The target was the DNA polymerase beta domain protein region protein from Desulfurobacteriaceae, possibly a single domain of it.

Target sequence: MKGADVVRLLREKKDYLRREFGVKELLLFGSFARGDEGEESDVDLVVEFFPEYETFRNYMALKGYLEELLGRPLDLLVKGGIKRHFLTEIEKEALNV

Starting nanobody (VHH) sequence: QVQLVESGGGSVQAGGSLRLSCAASGTGFRIRAVGWFRQAPGKEREGVAALTAKYGIPYYADSVKGRFTVSLDNAKNTVYLQMNSLKPEDTALYYCAAIVRNLLVPKPPLSKWYWGQGTQVTVSA

The two are predicted to dock like this:
Amino acid sequence: MKGADVVRLLREKKDYLRREFGVKELLLFGSFARGDEGEESDVDLVVEFFPEYETFRNYMALKGYLEELLGRPLDLLVKGGIKRHFLTEIEKEALNV
Amino acid sequence: QVQLVESGGGSVQAGGSLRLSCAASGTGFRIRAVGWFRQAPGKEREGVAALTAKYGIPYYADSVKGRFTVSLDNAKNTVYLQMNSLKPEDTALYYCAAIVRNLLVPKPPLSKWYWGQGTQVTVSA
């Protein structure tokens, strides 16, 4: 599975993710965004929820759904919990979904 | 197999502090994510804190933000929850949970949470 496959799968579900999980923005970063992923690579995502959806329960539900959709382990970070310096570095390589 | 064992629970008065520990033991694994969950009598289990091992970025439930700190010592495979300014509503059975990478297989499996048995925290008024 390549980064382009990840982006395609996530874009196919964009309306569902917005409706069911309150996903406002989803960014792919890390090895899948850079194109240097291996068989052992995790999928790295940053999510921004609409405020009423930013709950621990919803975060866990989204993580489980996306891991099943992608068939790979997922590192899912919530945008508001990321320090600005690190978020700036992520955004340099990130792909919008 | 990975086993998680919590410790550090106990009774404290409101305003006190406790530090929970969770030792992960086993062979052929690397911790990918950790979490603390809690269950009060008659209530559903709820998430308290989570942390990705790769990035060290925590996520907290609103009810504990600013009071609790989750951390991971990778060298010891030990997860901590520092709980400050404890309130009676923090009374619960606290569970450690972890997602691990099985280093003995070439393909990453889907994430599965391994759970500890829990450690009781009781906060009296």
């Amino acid at each position: 599975m390549k980064g382009a496959d990840v982006v395609r799968l996530l874009r196919e579900k964009k309306d569902y993710l917005r409706r069911e999980f309150g996903v406002k923005e989803l960014l792919l970063f890390g090895s899948f965004a850079r194109g240097d992923e291996g068989e052992e690579s995790d999928v790295d995502l940053v999510v921004e929820f609409f405020p009423e959806y930013e709950t621990f329960r919803n975060y866990m539900a989204l993580k489980g759904y996306l891991e099943e959709l992608l068939g790979r382990p997922l590192d899912l970070l919530v945008k508001g919990g990321i320090k600005r310096h690190f978020l700036t570095e992520i955004e340099k390589e990130a792909l919008n979904v | 197999q990975v086993q998680l064992v919590e410790s550090g629970g106990g009774s404290v008065q409101a305003g006190g502090s406790l530090r929970l520990s969770c030792a992960a033991s086993g062979t052929g694994f690397r911790i990918r994510a950790v979490g603390w969950f809690r269950q009060a009598p008659g209530k559903e289990r709820e998430g308290v804190a989570a942390l990705t091992a790769k990035y060290g970025i925590p996520y907290y439930a609103d009810s504990v933000k600013g009071r609790f700190t989750v951390s991971l010592d990778n060298a010891k495979n030990t997860v901590y929850l520092q709980m400050n300014s404890l309130k009676p509503e923090d009374t619960a059975l606290y569970y450690c949970a972890a997602i691990v990478r099985n280093l003995l297989v070439p393909k990453p499996p889907l994430s599965k949470w391994y759970w500890g048995q829990g450690t009781q925290v009781t906060v009296s008024a």

All structures and outcomes reported here were predicted by a structural model and, though plausible, have not been verified by experiment.

The first step made two changes in the binder's CDR2, T52V and Y59I. Thr52 had only grazed target Asp75 and Leu77, while binder Tyr59 had rested against target Glu54, Thr55, Phe56, Tyr59 and Val78. The variant outperformed the starting design in silico and became the template, the design on which further changes were made. Val52 sat against Asp75 and Leu77, and Ile59 kept only target Phe56 and Tyr59. Elsewhere, binder Glu44 lost its salt bridge to target Arg57, and binder Arg32 came near the like charge of target Lys63. Valine may have suited the nonpolar Leu77 better than threonine, but this step alone could not separate the changes.

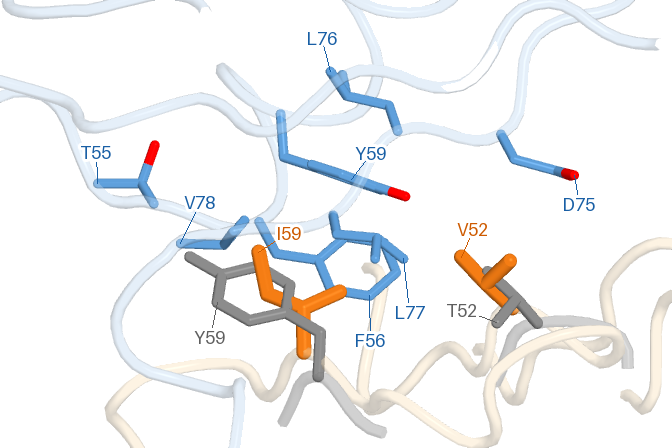
T52V and Y59I, with old side chains in gray, new ones in orange and target residues, including Phe56, Tyr59, Asp75 and Leu77, in blue. Each close-up shows one of several predicted models, with close polar atoms joined by dashes; the description keeps to bonds found in a majority of the models.

Step 2 combined Y55W in CDR2 with L110M in CDR3. Tyr55 had lain against target Phe29, Asp44, Asp75, Leu77 and Phe86 and hydrogen-bonded to Asp44, and Leu110 had touched target Gly71 and Arg72. The modelled interaction got much weaker. Trp55 retained the tyrosine's partners and Met110 shifted to target Glu67, so the contacts did not readily explain the loss.

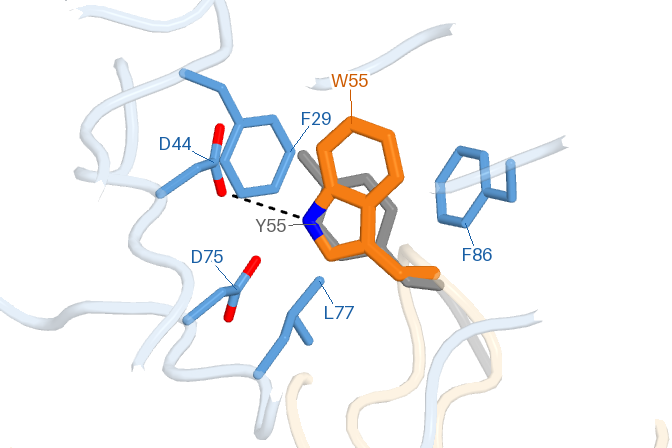
Y55W among target Phe29, Asp44, Asp75, Leu77 and Phe86.

Step 3, I59Y, restored the original residue where isoleucine had contacted target Phe56 and Tyr59. In silico it performed about as well as the template, which was kept. The tyrosine regained target Glu54, Thr55 and Val78 to no evident benefit, suggesting that T52V had supplied the gain in the first step.

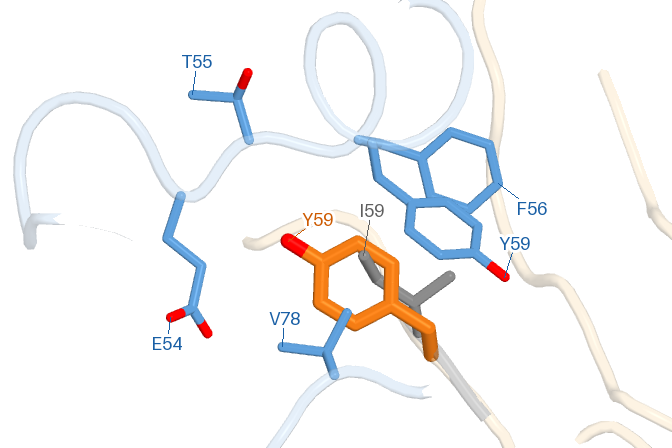
I59Y beside target Glu54, Thr55, Phe56, Tyr59 and Val78.

In step 4, K54Q replaced a CDR2 lysine that had formed a salt bridge with target Asp44, and P109F replaced a CDR3 proline in faint contact with target Pro73. The pair underperformed severely in silico. The binder could not be placed reliably, leaving no new contacts to interpret. Loss of the charge pair, a reshaped CDR3, or both may have been responsible.

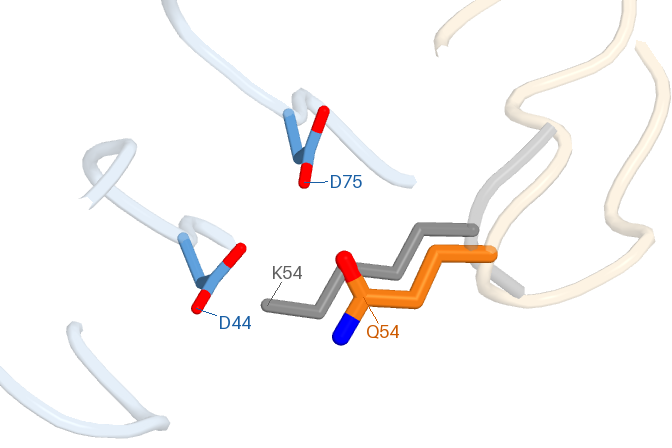
K54Q with target Asp44 and Asp75.

Step 5 introduced V52W where valine had nestled against target Asp75 and Leu77. A far weaker modelled interaction followed. Trp52 kept those partners, reached target Lys63, and hydrogen-bonded to target Tyr59 and the Leu76 backbone. These added contacts did not account for the result; the large ring probably crowded a space better suited to a small side chain.

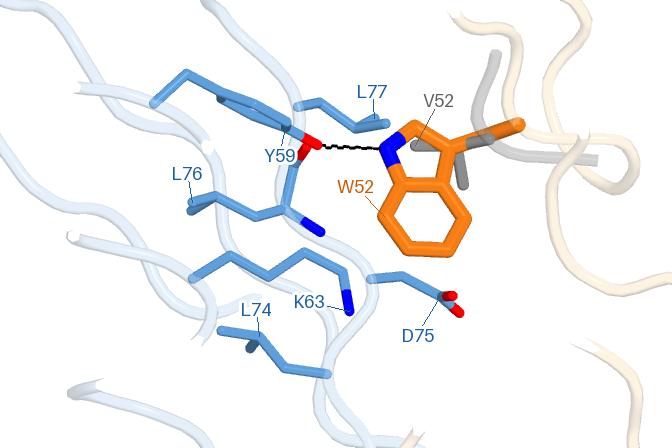
V52W near target Tyr59, Lys63, Asp75, Leu76 and Leu77.

Step 6 paired R32K in CDR1 with P58Y in CDR2. Arg32 had formed salt bridges with target Asp42 and Asp75, touched Pro73 and hydrogen-bonded to the Leu74 backbone, all while lying near Lys63. Binder Pro58 had made no consistent target contact. The variant fell far short of the template in silico, and its position on the target was uncertain. Either the shorter cation or the loss of a proline that shaped the loop could have been the cause.

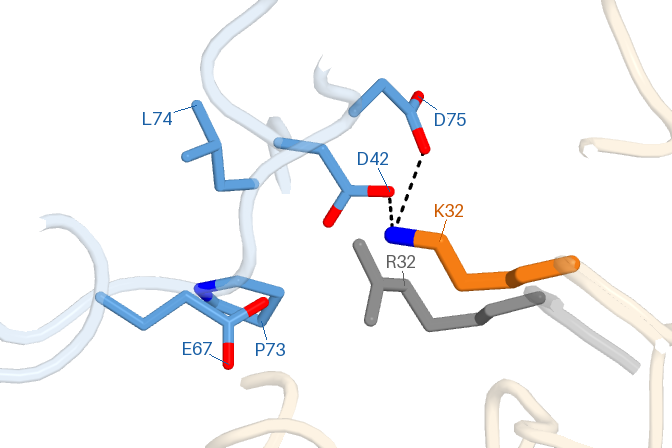
R32K with target Asp42, Pro73, Leu74 and Asp75.

Step 7 combined R32K with I59Y, altering the arginine that bridged target Asp42 and Asp75 and the isoleucine next to target Phe56 and Tyr59. The modelled interaction was essentially unchanged, and the template stayed. Lys32 preserved both salt bridges without the Pro73 and Leu74 contacts, the tyrosine recovered its wider footprint, and binder Glu44 paired with target Arg57 again. Lysine thus seemed adequate, at least in this setting, which made P58Y the likelier problem in step 6.

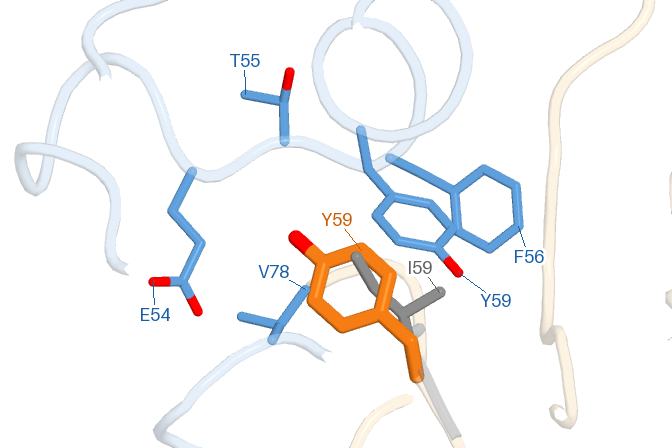
I59Y against target Glu54, Thr55, Phe56, Tyr59 and Val78.

Step 8, R32W, put an aromatic ring in place of the same aspartate-bridging arginine. It underperformed the template by a wide margin in silico. Trp32 touched only target Pro73, and although binder Lys54 gained a salt bridge to target Asp75, this apparently could not substitute for a positive charge at position 32.

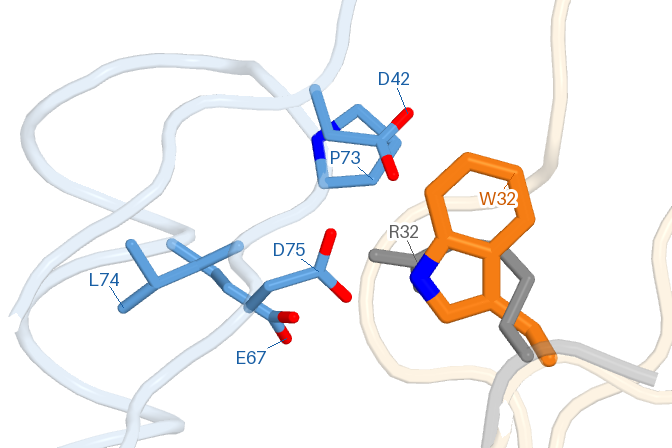
R32W near target Asp42, Pro73, Leu74 and Asp75.

In step 9, R32M exchanged that partner of target Asp42 and Asp75 for a flexible, neutral chain. The modelled interaction weakened sharply. Met32 merely brushed Asp42, while binder Arg101 picked up a salt bridge to Asp42 and a hydrogen bond to the target Glu40 backbone. Since methionine resembles lysine in size, the missing charge was the likely cause.

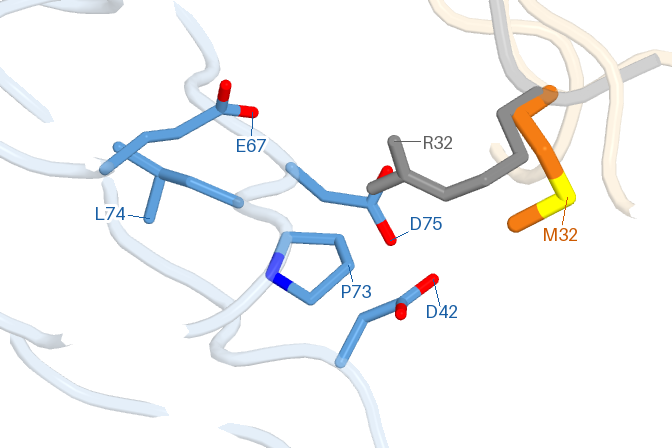
R32M alongside target Asp42, Pro73, Leu74 and Asp75.

Step 10 made the change Y55K at the tyrosine surrounded by target Phe29, Asp44, Asp75, Leu77 and Phe86. The design greatly underperformed in silico and yielded no dependable binding geometry. Although lysine could in principle pair with the aspartates, it probably could not replace a ring against the nonpolar residues.

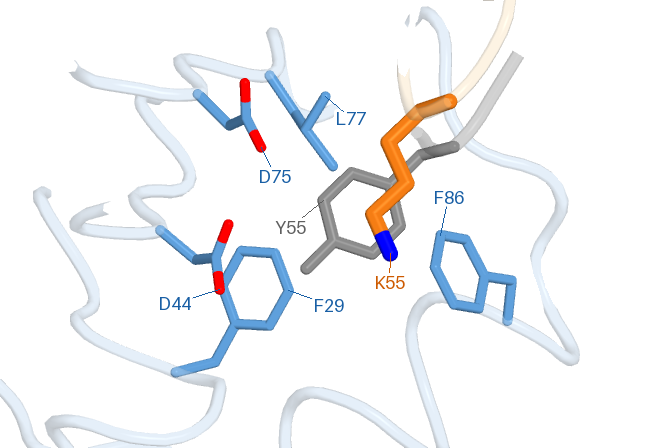
Y55K with target Phe29, Asp44, Asp75, Leu77 and Phe86.

Step 11 brought P106F and S111T into CDR3. Pro106 had skimmed target Glu40, and Ser111 had hydrogen-bonded to target Glu67. The modelled interaction got weaker. Phe106 made only glancing contact with target Glu39 and Glu40, Thr111 kept the hydrogen bond and pressed against Glu67, and binder Pro108 lost contact with target Pro73. A hydrophobic ring beside acidic residues or a shift in the loop might have contributed.

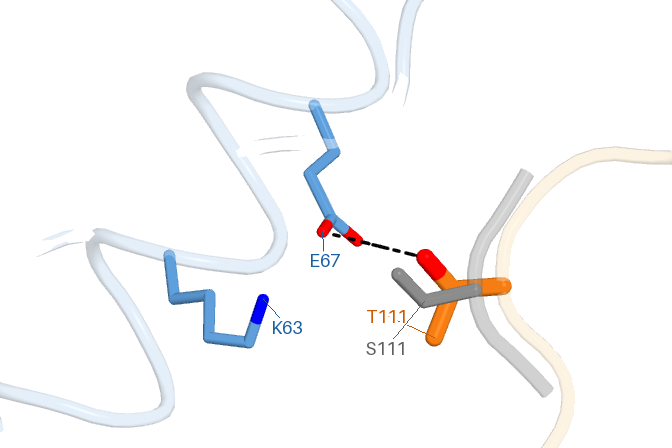
S111T beside target Lys63 and Glu67.

Step 12, Y55H, placed a smaller ring where tyrosine had met target Phe29, Leu77 and Phe86 as well as Asp44 and Asp75. In silico, the change underperformed heavily. His55 kept the nonpolar partners and the hydrogen bond to Asp44 but no longer fitted closely against either aspartate. Histidine was perhaps too small and polar for the site.

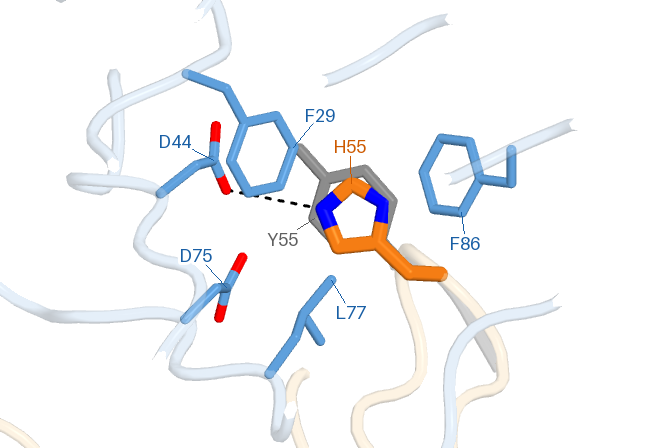
Y55H amid target Phe29, Asp44, Asp75, Leu77 and Phe86.

Step 13 consisted of I57L and I59L in CDR2. Ile57 had contacted target Leu77, Gly81 and Ile82, and Ile59 had contacted target Phe56 and Tyr59. The result was a much weaker modelled interaction. Leu57 traded Gly81 for target Phe86, and Leu59 kept the same neighbors. Such small differences left the loss unexplained, although side-chain branching may have mattered at either position.

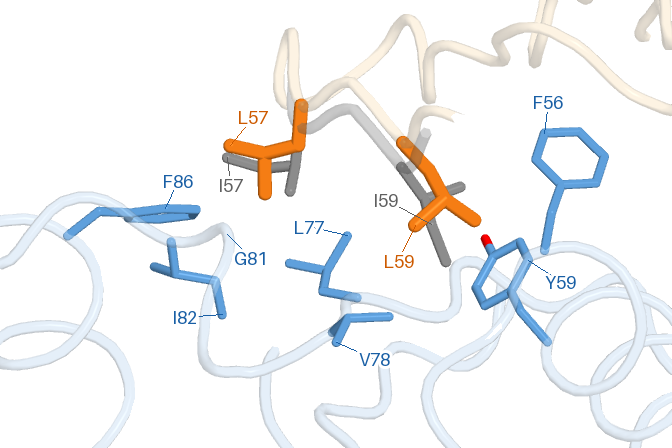
I57L and I59L with target Phe56, Tyr59, Leu77, Gly81, Ile82 and Phe86.

Step 14 introduced I99E in CDR3, where isoleucine had scarcely reached target Lys63. This variant outperformed the template in silico and replaced it. Glu99 formed a salt bridge with Lys63, which evidently outweighed its closeness to the negative target Glu67 and the loss of contact between binder Pro108 and target Pro73. The carboxylate may also have eased repulsion between Lys63 and binder Arg32.

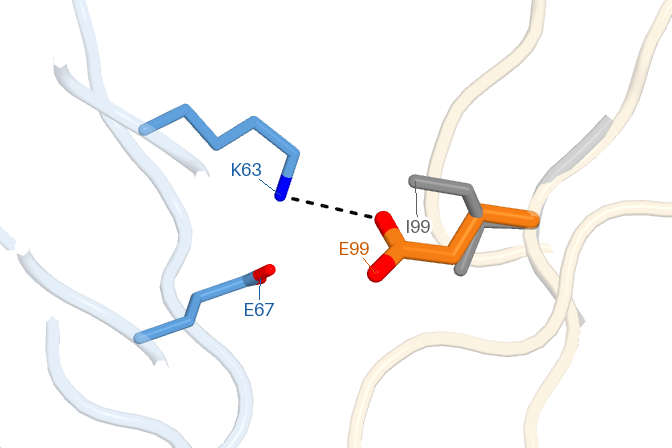
I99E near target Lys63 and Glu67.

Step 15 joined V52K with P109W. Val52 had rested on target Asp75 and Leu77, and Pro109 had lightly touched target Pro73. The modelled interaction became far weaker, and no trustworthy arrangement of the complex emerged. A long, charged residue may have fitted poorly at position 52, or CDR3 may have needed its proline; the two effects could not be distinguished.

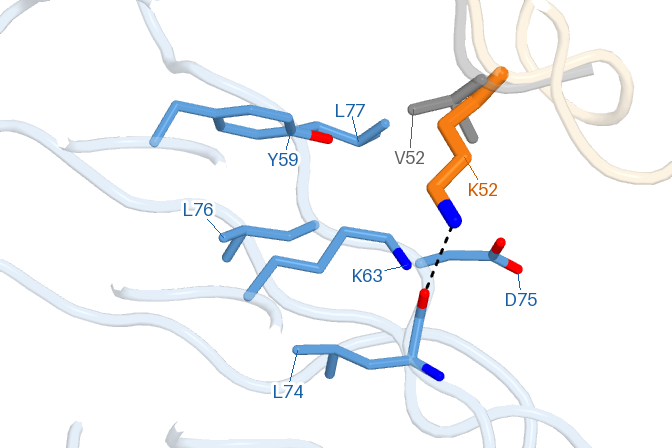
V52K with target Tyr59, Lys63, Asp75 and Leu77.

In step 16, L110V shortened a CDR3 side chain that had leaned on target Arg72. The variant roughly matched the template in silico and was not carried forward. Val110 had no persistent target contact, while binder Pro109 settled against target Glu40 and Pro73. The leucine's contact was probably either minor or offset by those of the proline.

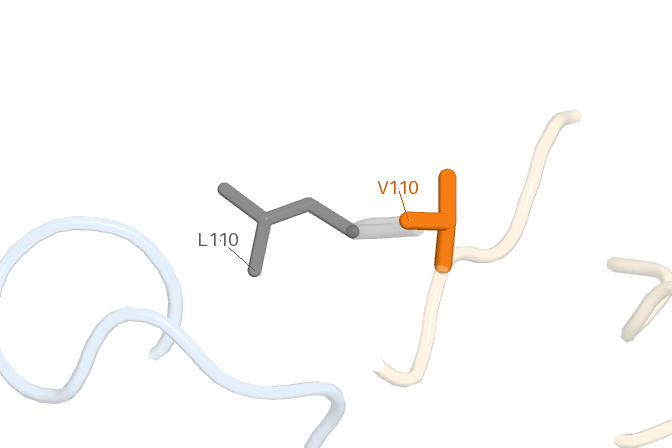
L110V, with the old binder overlaid on the new pose and no target residue near enough to draw.

Step 17 combined I59V with R101K. Ile59 had touched target Phe56 and Tyr59, and Arg101 in CDR3 had formed salt bridges with target Glu40 and Asp42 and a hydrogen bond to the Glu40 backbone. The modelled interaction held about level, and the template was retained. Val59 kept only target Tyr59, and Lys101 kept both links to Glu40 but lost Asp42. Preserving nonpolar character at one position and positive charge at the other appeared sufficient.

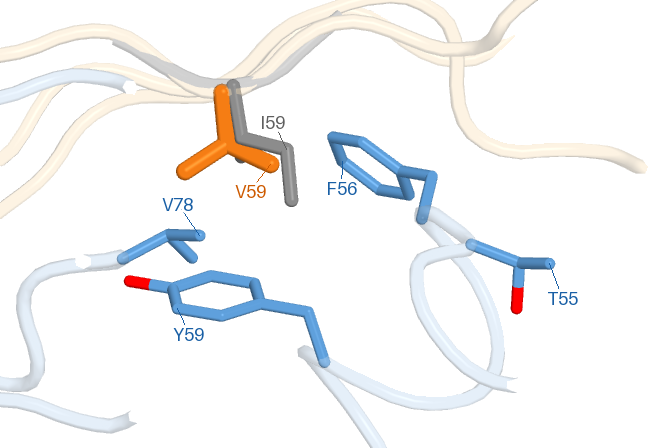
I59V next to target Thr55, Phe56, Tyr59 and Val78.

Step 18 made the changes A50W in CDR2 and L110H in CDR3, at residues that had touched target Phe56 and Arg72, respectively. The modelled interaction got stronger, and both changes entered the template. Trp50 spread across target Phe56, Tyr59 and Met60, whereas His110 only grazed target Pro73. Binder Glu44 regained its salt bridge to target Arg57, binder Pro109 lay against target Arg72 and Pro73, and binder Ile59 lost Phe56. Fuller coverage of the hydrophobic helix face was a plausible reason, although neither change was tested alone.

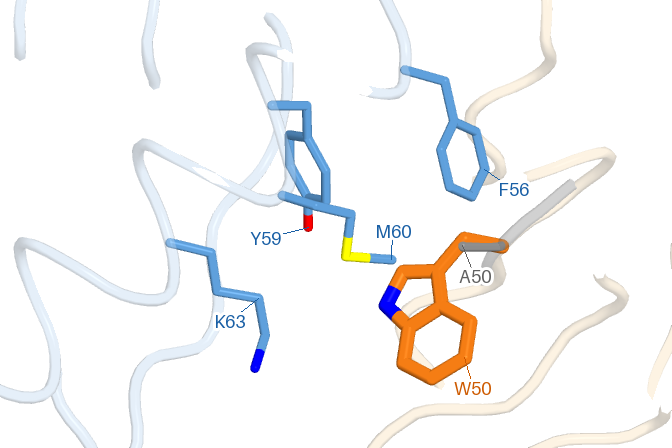
A50W with target Phe56, Tyr59, Met60 and Lys63.

Step 19, P106E, altered a CDR3 proline in marginal contact with target Glu40. Performance in silico stayed about the same, and the change was not adopted. Glu106 likewise hardly reached Glu40, and was presumably too peripheral for the like charges to matter.

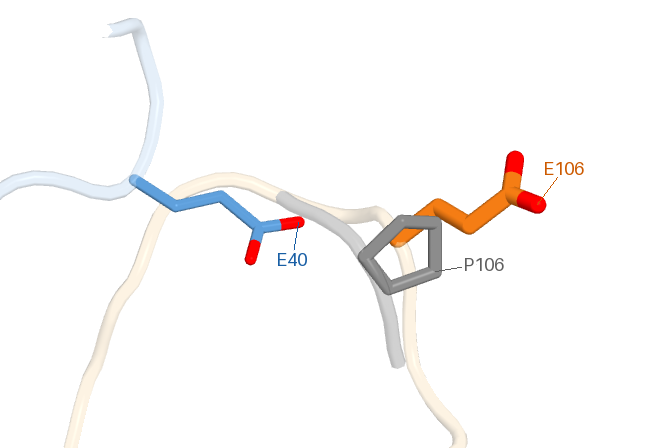
P106E beside target Glu40.

The best design overall came from step 18. It carried A50W, T52V, Y59I, I99E and L110H, far outperformed the starting nanobody in silico, and had a confidently predicted interface.

Final sequence: QVQLVESGGGSVQAGGSLRLSCAASGTGFRIRAVGWFRQAPGKEREGVAWLVAKYGIPIYADSVKGRFTVSLDNAKNTVYLQMNSLKPEDTALYYCAAEVRNLLVPKPPHSKWYWGQGTQVTVSA

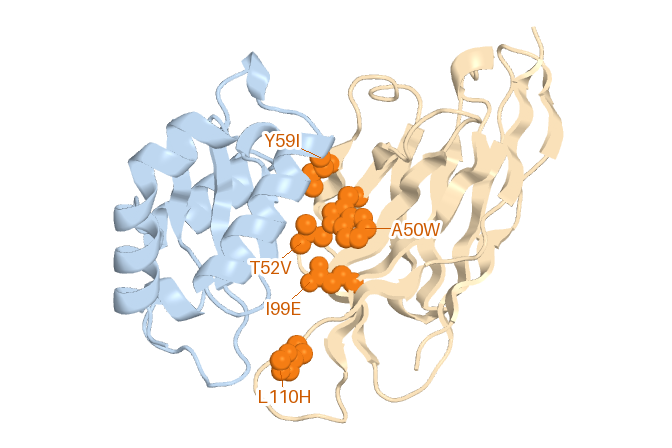
The whole final complex, with the target in pale blue, the binder in pale orange and side chains that differ from the start as orange spheres.

Taken together, the predictions favored a binder that complemented the target's charges. Target Asp42 and Asp75 called for a cation at binder position 32, either arginine or, in one combination, lysine. Binder Lys54 faced target Asp44, arginine or lysine at 101 engaged the acidic loop around target Glu40, and glutamate at 99 paired with target Lys63. At the nonpolar surfaces, the favored binder had Tyr55 against target Phe29, Leu77 and Phe86, a compact Val52 and a branched Ile57 on Leu77, and Trp50, gained together with His110, joining binder Phe37 and Trp113 over the helix bearing target Phe56 and Met60. There was more latitude at binder positions 59 (isoleucine, tyrosine or valine), 106 (proline or glutamate) and 110 (leucine, valine or histidine).

The predictions argued against neutral residues at 32, great bulk at 52 and every tested replacement of Tyr55. Replacing Lys54, Ile57, Pro58 or Pro109 also looked risky, though each was tested only alongside another change. Extra contacts alone did not ensure a stronger modelled interaction, which seemed to depend more on matching each site's charge and available space.